# A minibinder for a bacterial response regulator

The target is a response regulator from Alphaproteobacteria, possibly a single domain of the full protein. Its binding site lies along a helix and the neighboring loops.

Target sequence: MRVLIVEDEIMVAMLVEDLLTDLGCDVTGPAVSAETAVEAARSELVDFALLDVNLDGGTSFAAADVLRERGVPFAFVTGYGDQGVRPDLRDAPILSKPVDPRQLARTIAAAR

Starting binder, 87 residues: MSKEALQFLADMYYRLRKALIKVLKKYGNTEEQTLEILKFFKESVEKLMKDYVKAGGFNKEEAEVAKNIIFEMLEEVVKDYLKKLNN

The two are predicted to dock like this:
Amino acid sequence: MRVLIVEDEIMVAMLVEDLLTDLGCDVTGPAVSAETAVEAARSELVDFALLDVNLDGGTSFAAADVLRERGVPFAFVTGYGDQGVRPDLRDAPILSKPVDPRQLARTIAAAR
Amino acid sequence: MSKEALQFLADMYYRLRKALIKVLKKYGNTEEQTLEILKFFKESVEKLMKDYVKAGGFNKEEAEVAKNIIFEMLEEVVKDYLKKLNN
């Protein structure tokens, strides 16, 4: 399973990549800004994406719109529950920060 | 400290140790670079602890204990790495 990470904190991206690798995923990214997240969402051949809501330069919502148009499932990562997620995107899984390994594993399993 | 909090700490310790070793091997070519990497990891851990307190996973006292445990590990990894660079 190929997974795109959208995350602007390099440490967090490294920890999430390590978790996903242990779960048997191939990781692409991280895309670290709102602009590069959209570019990655448009161009990368991935099966799933994990999107931090807040990035340098904006949010990941535009990238989520591109992924939805392409039929690529995704989950959000947020420190503020679903309140920080645009209402029309709240049907996607929402994971709390910091990312819980068990919750990530369940989210990945459900996406397979 | 709850069972979930202890498991989170253990997982974070293990993954941070792996991440630090990987970053040191790739970017830690001088003592100055190595100490900058240590500073970056410490700052990142402080932010992570604040986030977990905010999410209700640690109270402030638990976060301070967890931070100190992780800082000691990070410093030991760097100390051993610096010995290798200076030899």
């Amino acid at each position: 399973m190929r997974v795109l990470i959208v995350e602007d904190e390099i440490m967090v991206a490294m920890l999430v990549e390590d978790l996903l690798t242990d779960l048997g995923c191939d990781v692409t990214g991280p895309a670290v800004s709102a602009e590069t997240a959209v570019e990655a969402a448009r161009s990368e051949l991935v099966d799933f994406a994990l999107l931090d809501v807040n990035l340098d330069g904006g949010t990941s919502f535009a990238a989520a719109d591109v992924l939805r148009e392409r039929g690529v499932p995704f989950a959000f990562v947020t420190g503020y529950g679903d309140q920080g997620v645009r209402p029309d995107l709240r049907d996607a899984p929402i994971l709390s920060k910091p990312v819980d390994p068990r919750q990530l594993a369940r989210t990945i399993a459900a996406a397979r | 400290m709850s069972k979930e909090a202890l498991q989170f700490l253990a997982d974070m310790y293990y993954r941070l140790r792996k991440a630090l070793i990987k970053v040191l091997k790739k970017y830690g070519n001088t003592e100055e670079q190595t100490l900058e990497i240590l500073k970056f990891f410490k700052e990142s851990v402080e932010k992570l602890m604040k986030d977990y307190v905010k999410a209700g996973g640690f109270n402030k006292e638990e976060a301070e204990v967890a931070k100190n445990i992780i800082f000691e590990m990070l410093e030991e990894v760097v100390k051993d790495y610096l010995k290798k660079l200076n030899n």

The site has a nonpolar center, including target M11, M14, L15 and P98, bordered by acidic E9, D18 and D22. The binder faces it with helices 1 and 2. Every structure and binding outcome here is a prediction, with no affinity measurement behind it. Each design is made from, and compared with, the best design so far.

## The acidic borders and the nonpolar center

Problem: Is the K47->H design, changed in helix 2, a weaker or stronger partner for the target?

Solution: Weaker, by prediction, so K47 stays. Binder K47 lies against target E9 and forms a salt bridge with it. Histidine is shorter and mostly uncharged, so it probably cannot maintain that pairing, although this design has no reliably placed complex to inspect.

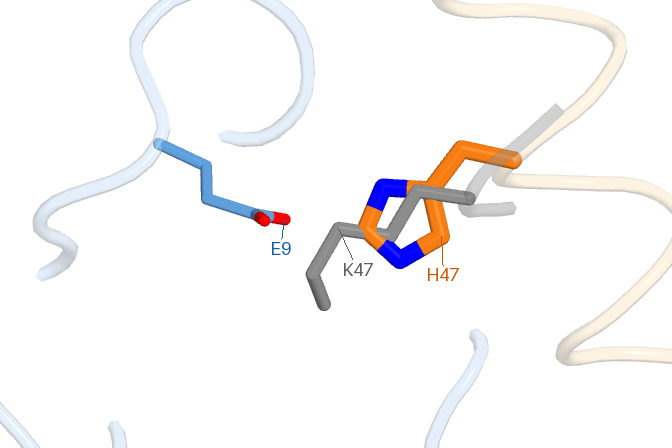
K47->H beside target E9, with the old side chain gray, the new one orange and the target residue blue. These views use one predicted model apiece and draw its polar contacts as dashes; the description keeps to bonds found in a majority of the models.

Problem: Is the L16->A design, changed in helix 1, a stronger binder?

Solution: No, it is predicted to be weaker, and L16 stays. This leucine rests on target M11 and L15. With alanine, the binder's placement is uncertain; a lone methyl group likely leaves that nonpolar surface poorly covered.

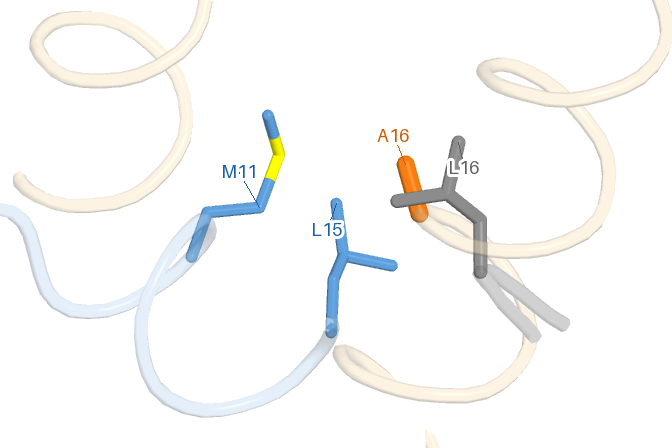
L16->A with target M11 and L15.

Problem: How would you describe the impact on binding of R15->M, in helix 1?

Solution: Strongly negative, the prediction says, so R15 stays. The arginine forms salt bridges with target D18 and D22 while touching target L19. Methionine offers a long side chain but no charge, which probably explains why no dependable binding arrangement emerges.

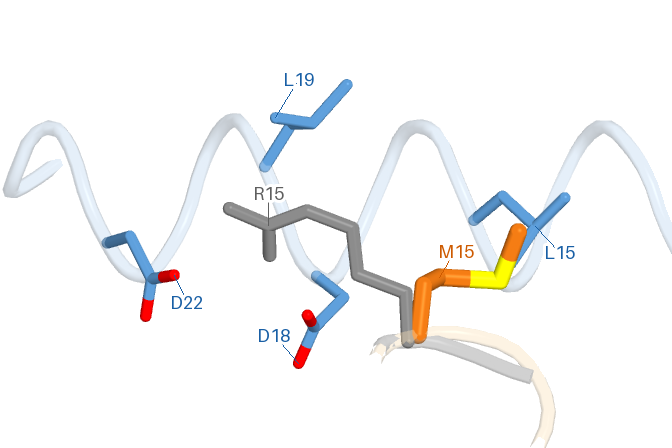
R15->M, overlaid on the earlier design's pose, with target L15, D18, L19 and D22.

## Around target P98 and R102

Problem: Does Q7->E, in helix 1, make a weaker or stronger partner?

Solution: Stronger, as modelled, and this becomes the best design so far. Binder Q7 makes a hydrogen bond to target R102, whereas E7 makes a salt bridge. Glutamate has nearly the shape of glutamine, so the gain plausibly comes from adding charge attraction to an existing contact.

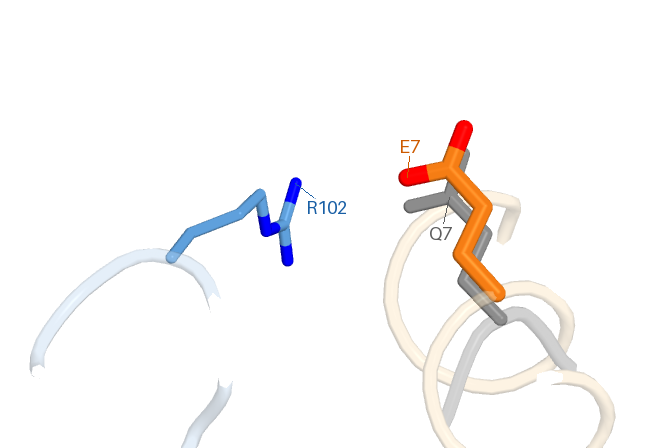
Q7->E with target R102.

Problem: Is the Y52->E design, changed in helix 2, a stronger binder?

Solution: No, it is expected to be far weaker, and Y52 stays. The tyrosine lies against target P98, a common pairing of aromatic and proline rings. Glutamate presumably suits that nonpolar spot poorly, but the complex is too uncertain to show its contacts.

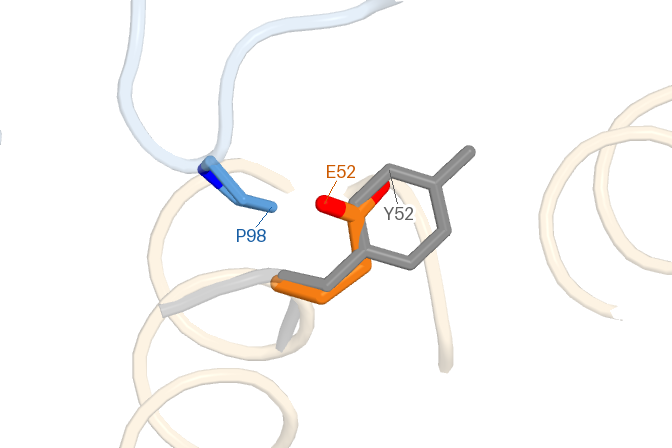
Y52->E, overlaid on the earlier design's pose, with target P98.

Problem: What impact does L48->W, in helix 2, have on binding?

Solution: Negligible, by prediction, so L48 stays. The leucine only grazes target M11, L15 and P98. Tryptophan settles against that proline, while binder K54 loses its hydrogen bond to target Y80. The two changes may offset each other, or neither may matter much.

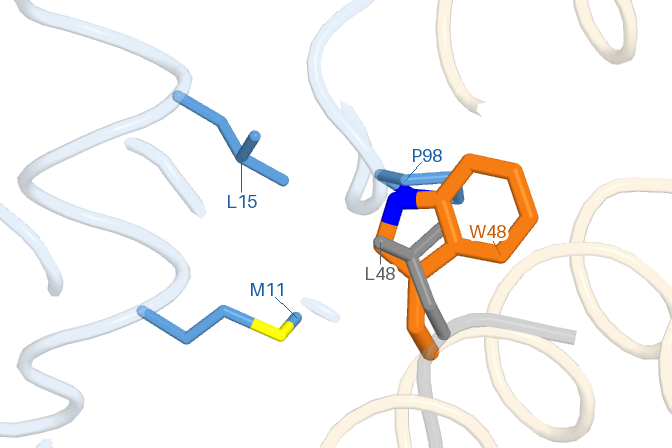
L48->W with target M11, L15 and P98.

## Helix 1 against the target helix

Problem: Is the A19->I design a weaker or stronger partner for the target?

Solution: Far stronger, as computed, and I19 is carried forward. Binder A19 scarcely reaches target M14 and L15, whereas isoleucine presses against both and against target D18. Its branched side chain likely fills spare room between the helices. The design improves even though binder K54 again loses its bond to target Y80.

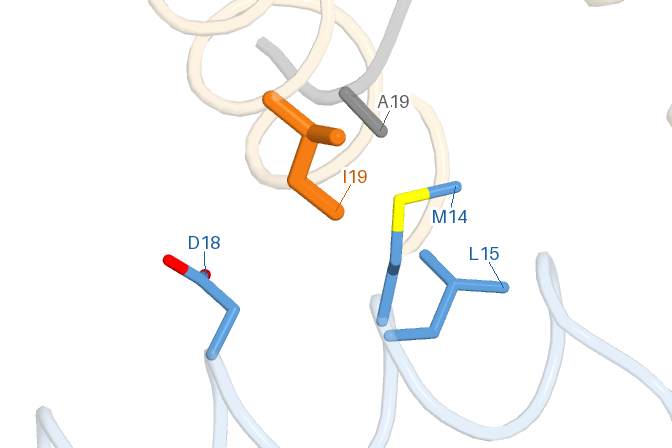
A19->I with target M14, L15 and D18.

Problem: Is the R15->E design a stronger binder?

Solution: No, its predicted binding is far weaker, so R15 stays. Glutamate still touches target L19, but puts a negative charge beside target D18 and D22, where arginine forms salt bridges. Elsewhere, binder E7 leans on target R102, and binder D11 pairs with that arginine while nearing the like-charged target D100. Together with the methionine result, this suggests that position 15 needs its positive charge.

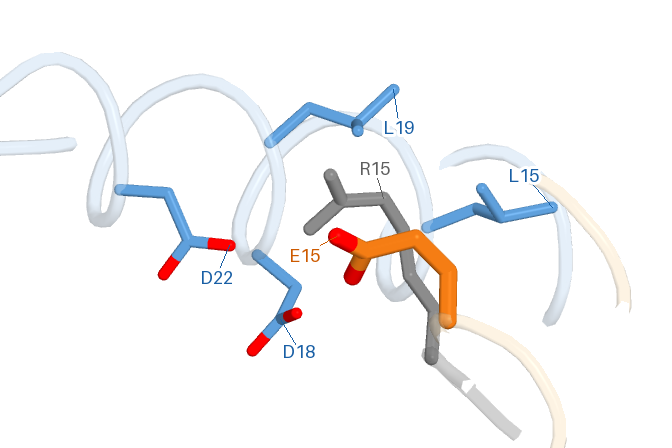
R15->E with target L15, D18, L19 and D22.

Problem: How would you describe the impact of M12->L/K18->R on binding?

Solution: Positive, according to the prediction, and both replacements are kept. Binder M12 has no consistent target contact, while L12 meets target L15. Binder R18 bridges to target D18 and D22, as K18 does, and binder K22 gains a salt bridge to target D18. Better nonpolar packing and better charge pairing are both plausible, so neither replacement can take the credit alone.

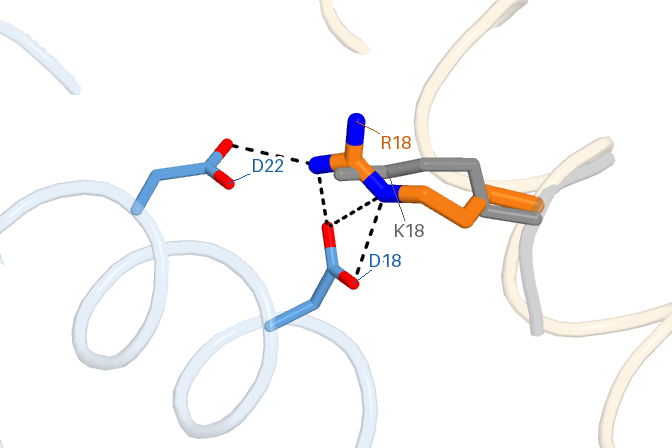
K18->R with target D18 and D22.

Problem: Does L12->K make a weaker or stronger partner?

Solution: Far weaker, as modelled, so L12 stays. The leucine sits against target L15, and with lysine the binder finds no convincing position. A likely cause is the cost of taking a charged group out of water and placing it among nonpolar neighbors.

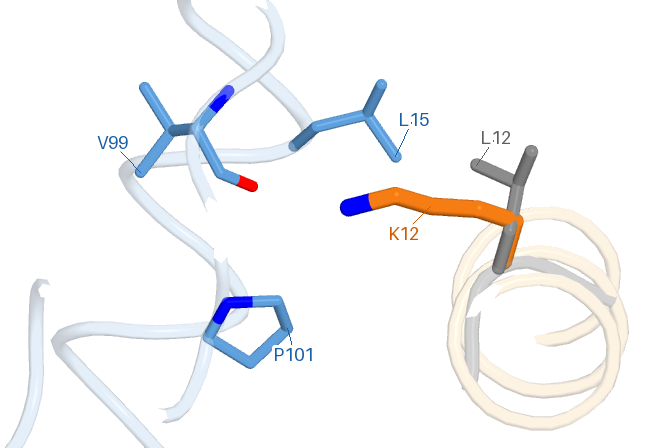
L12->K, overlaid on the earlier design's pose, with target L15, V99 and P101.

## Target M11 and the prolines

Problem: Is the F41->N design, changed in helix 2, a stronger binder?

Solution: No, it is predicted to be weaker, and F41 stays. The phenylalanine ring rests on target M11, which the smaller, polar asparagine hardly reaches. Reduced cover for this methionine probably accounts for the decline.

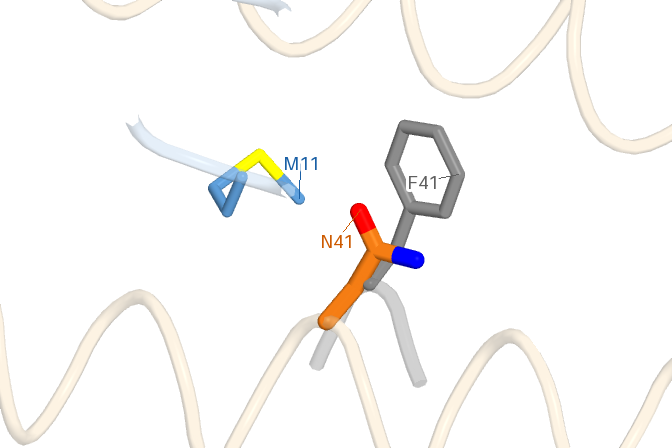
F41->N with target M11.

Problem: What impact does D11->I, in helix 1, have on binding?

Solution: Negative, by prediction, so binder D11 stays. Both side chains contact target P101, and binder A55 gains a contact with target G79. These contacts do not explain the loss.

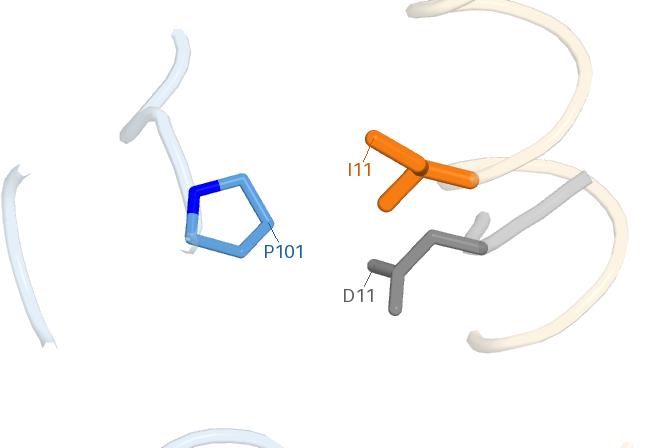
D11->I with target P101.

Problem: Is the L16->R design a weaker or stronger partner for the target?

Solution: Far weaker, as computed, and binder L16 stays. Leucine contacts target M11 and L15, while the arginine design cannot be placed with confidence. Alongside the alanine result, this suggests a need for nonpolar bulk, with a large charged group more disruptive than a gap.

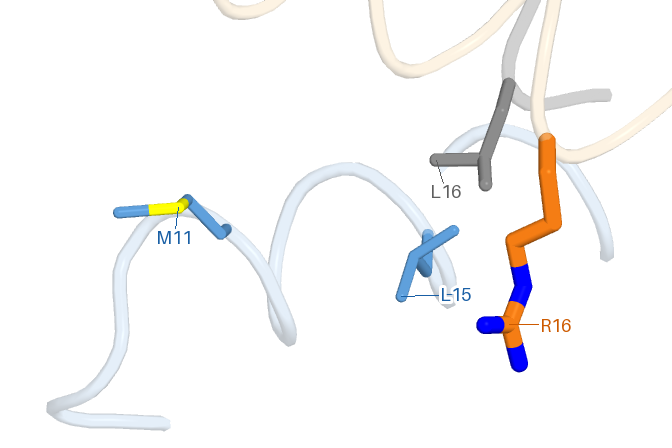
L16->R with target M11 and L15.

Problem: Is the F41->P/Y52->K design a stronger binder?

Solution: No, it is expected to be weaker, and neither replacement is kept. Binder P41 still touches target M11, and binder K52 still touches target P98. Binder F40 loses contact with target M11, while binder D51 gains one with target K97. Proline may distort helix 2, and lysine may substitute poorly for an aromatic ring, but their effects cannot be separated here.

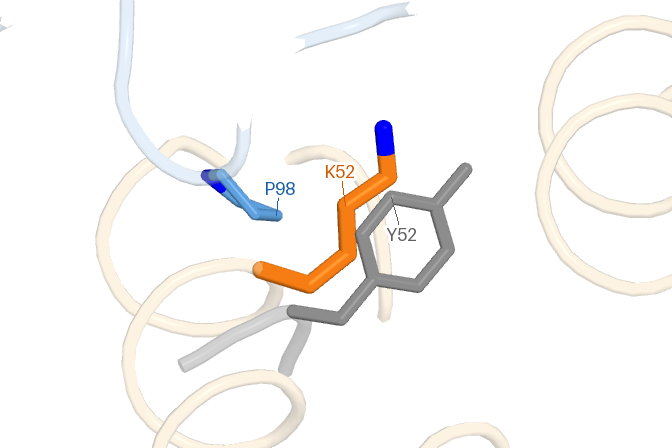
Y52->K with target P98.

## The edges of the interface

Problem: How would you describe the impact on binding of R18->L, in helix 1?

Solution: Negligible, the prediction says, so R18 stays. Leucine gives up the salt bridges to target D18 and D22 and finds no lasting partner. Binder I19 and K22 also lose their contacts with target D18, as does binder F40 with target M11. Meanwhile, binder V23, V45 and L48 gain contacts with target M14, M11 and P98, respectively. This packing may compensate, or binder R15 may already satisfy the acidic pair.

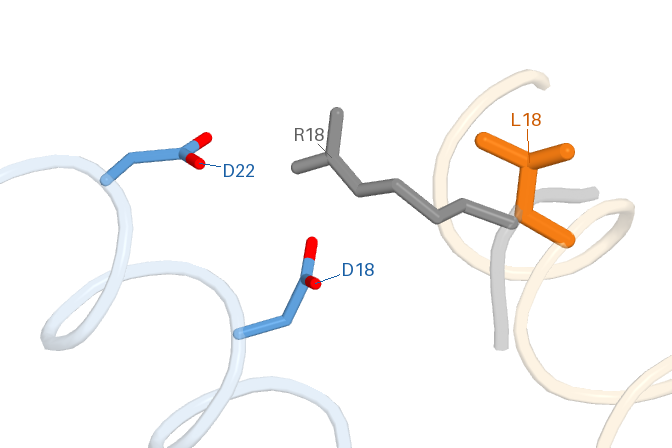
R18->L with target D18 and D22.

Problem: Does G57->V, in a binder loop, make a weaker or stronger partner?

Solution: Stronger, as modelled, and V57 is kept. Glycine has no persistent target contact, whereas valine rests against target P98, probably extending the nonpolar cover that binder F8 and Y52 provide. The gain comes despite the loss of two salt bridges, from binder E7 to target R102 and from binder K22 to target D18.

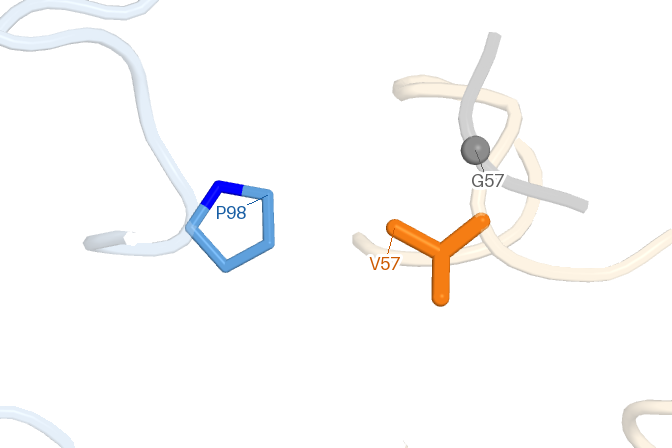
G57->V with target P98.

## The whole interface

The best design overall carries Q7->E/M12->L/K18->R/A19->I/G57->V and is predicted to bind far better than the start.

Its sequence: MSKEALEFLADLYYRLRRILIKVLKKYGNTEEQTLEILKFFKESVEKLMKDYVKAGVFNKEEAEVAKNIIFEMLEEVVKDYLKKLNN

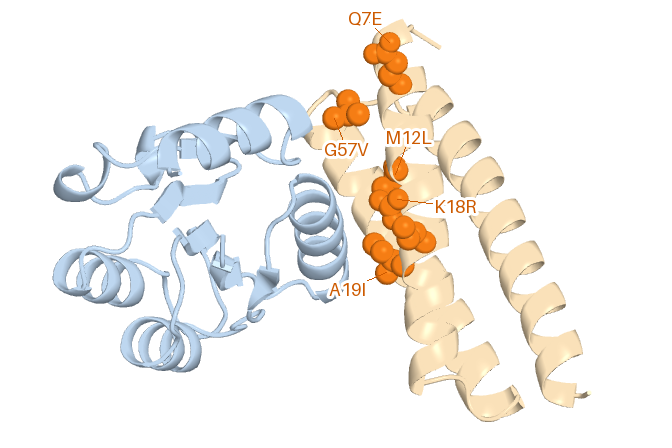
The final complex, with the target pale blue, the binder pale orange and the side chains that differ from the start as orange spheres.

The predictions favor a binder that covers the target's nonpolar center closely. On helix 1, that means leucines at 12 and 16 against target L15, and isoleucine at 19 across target M14 and L15. On helix 2, F40 and F41 cover target M11. Aromatic binder F8 and Y52, together with loop residue V57, gather around target P98.

At the borders, the predictions favor complementary charges, above all binder R15 facing target D18 and D22, and also binder K47 facing target E9. Glutamate at binder position 7 helps when introduced, although its salt bridge is absent from the final complex. Binder position 18 tolerates leucine, and position 48 tolerates tryptophan.

The predictions disfavor shrinking binder L16 or F41, putting charge at binder positions 12, 16 or 52, and removing the positive charge at 15 or 47. Added nonpolar bulk is favored at binder positions 19 and 57, where a very small residue falls short of the target, but not in place of binder D11.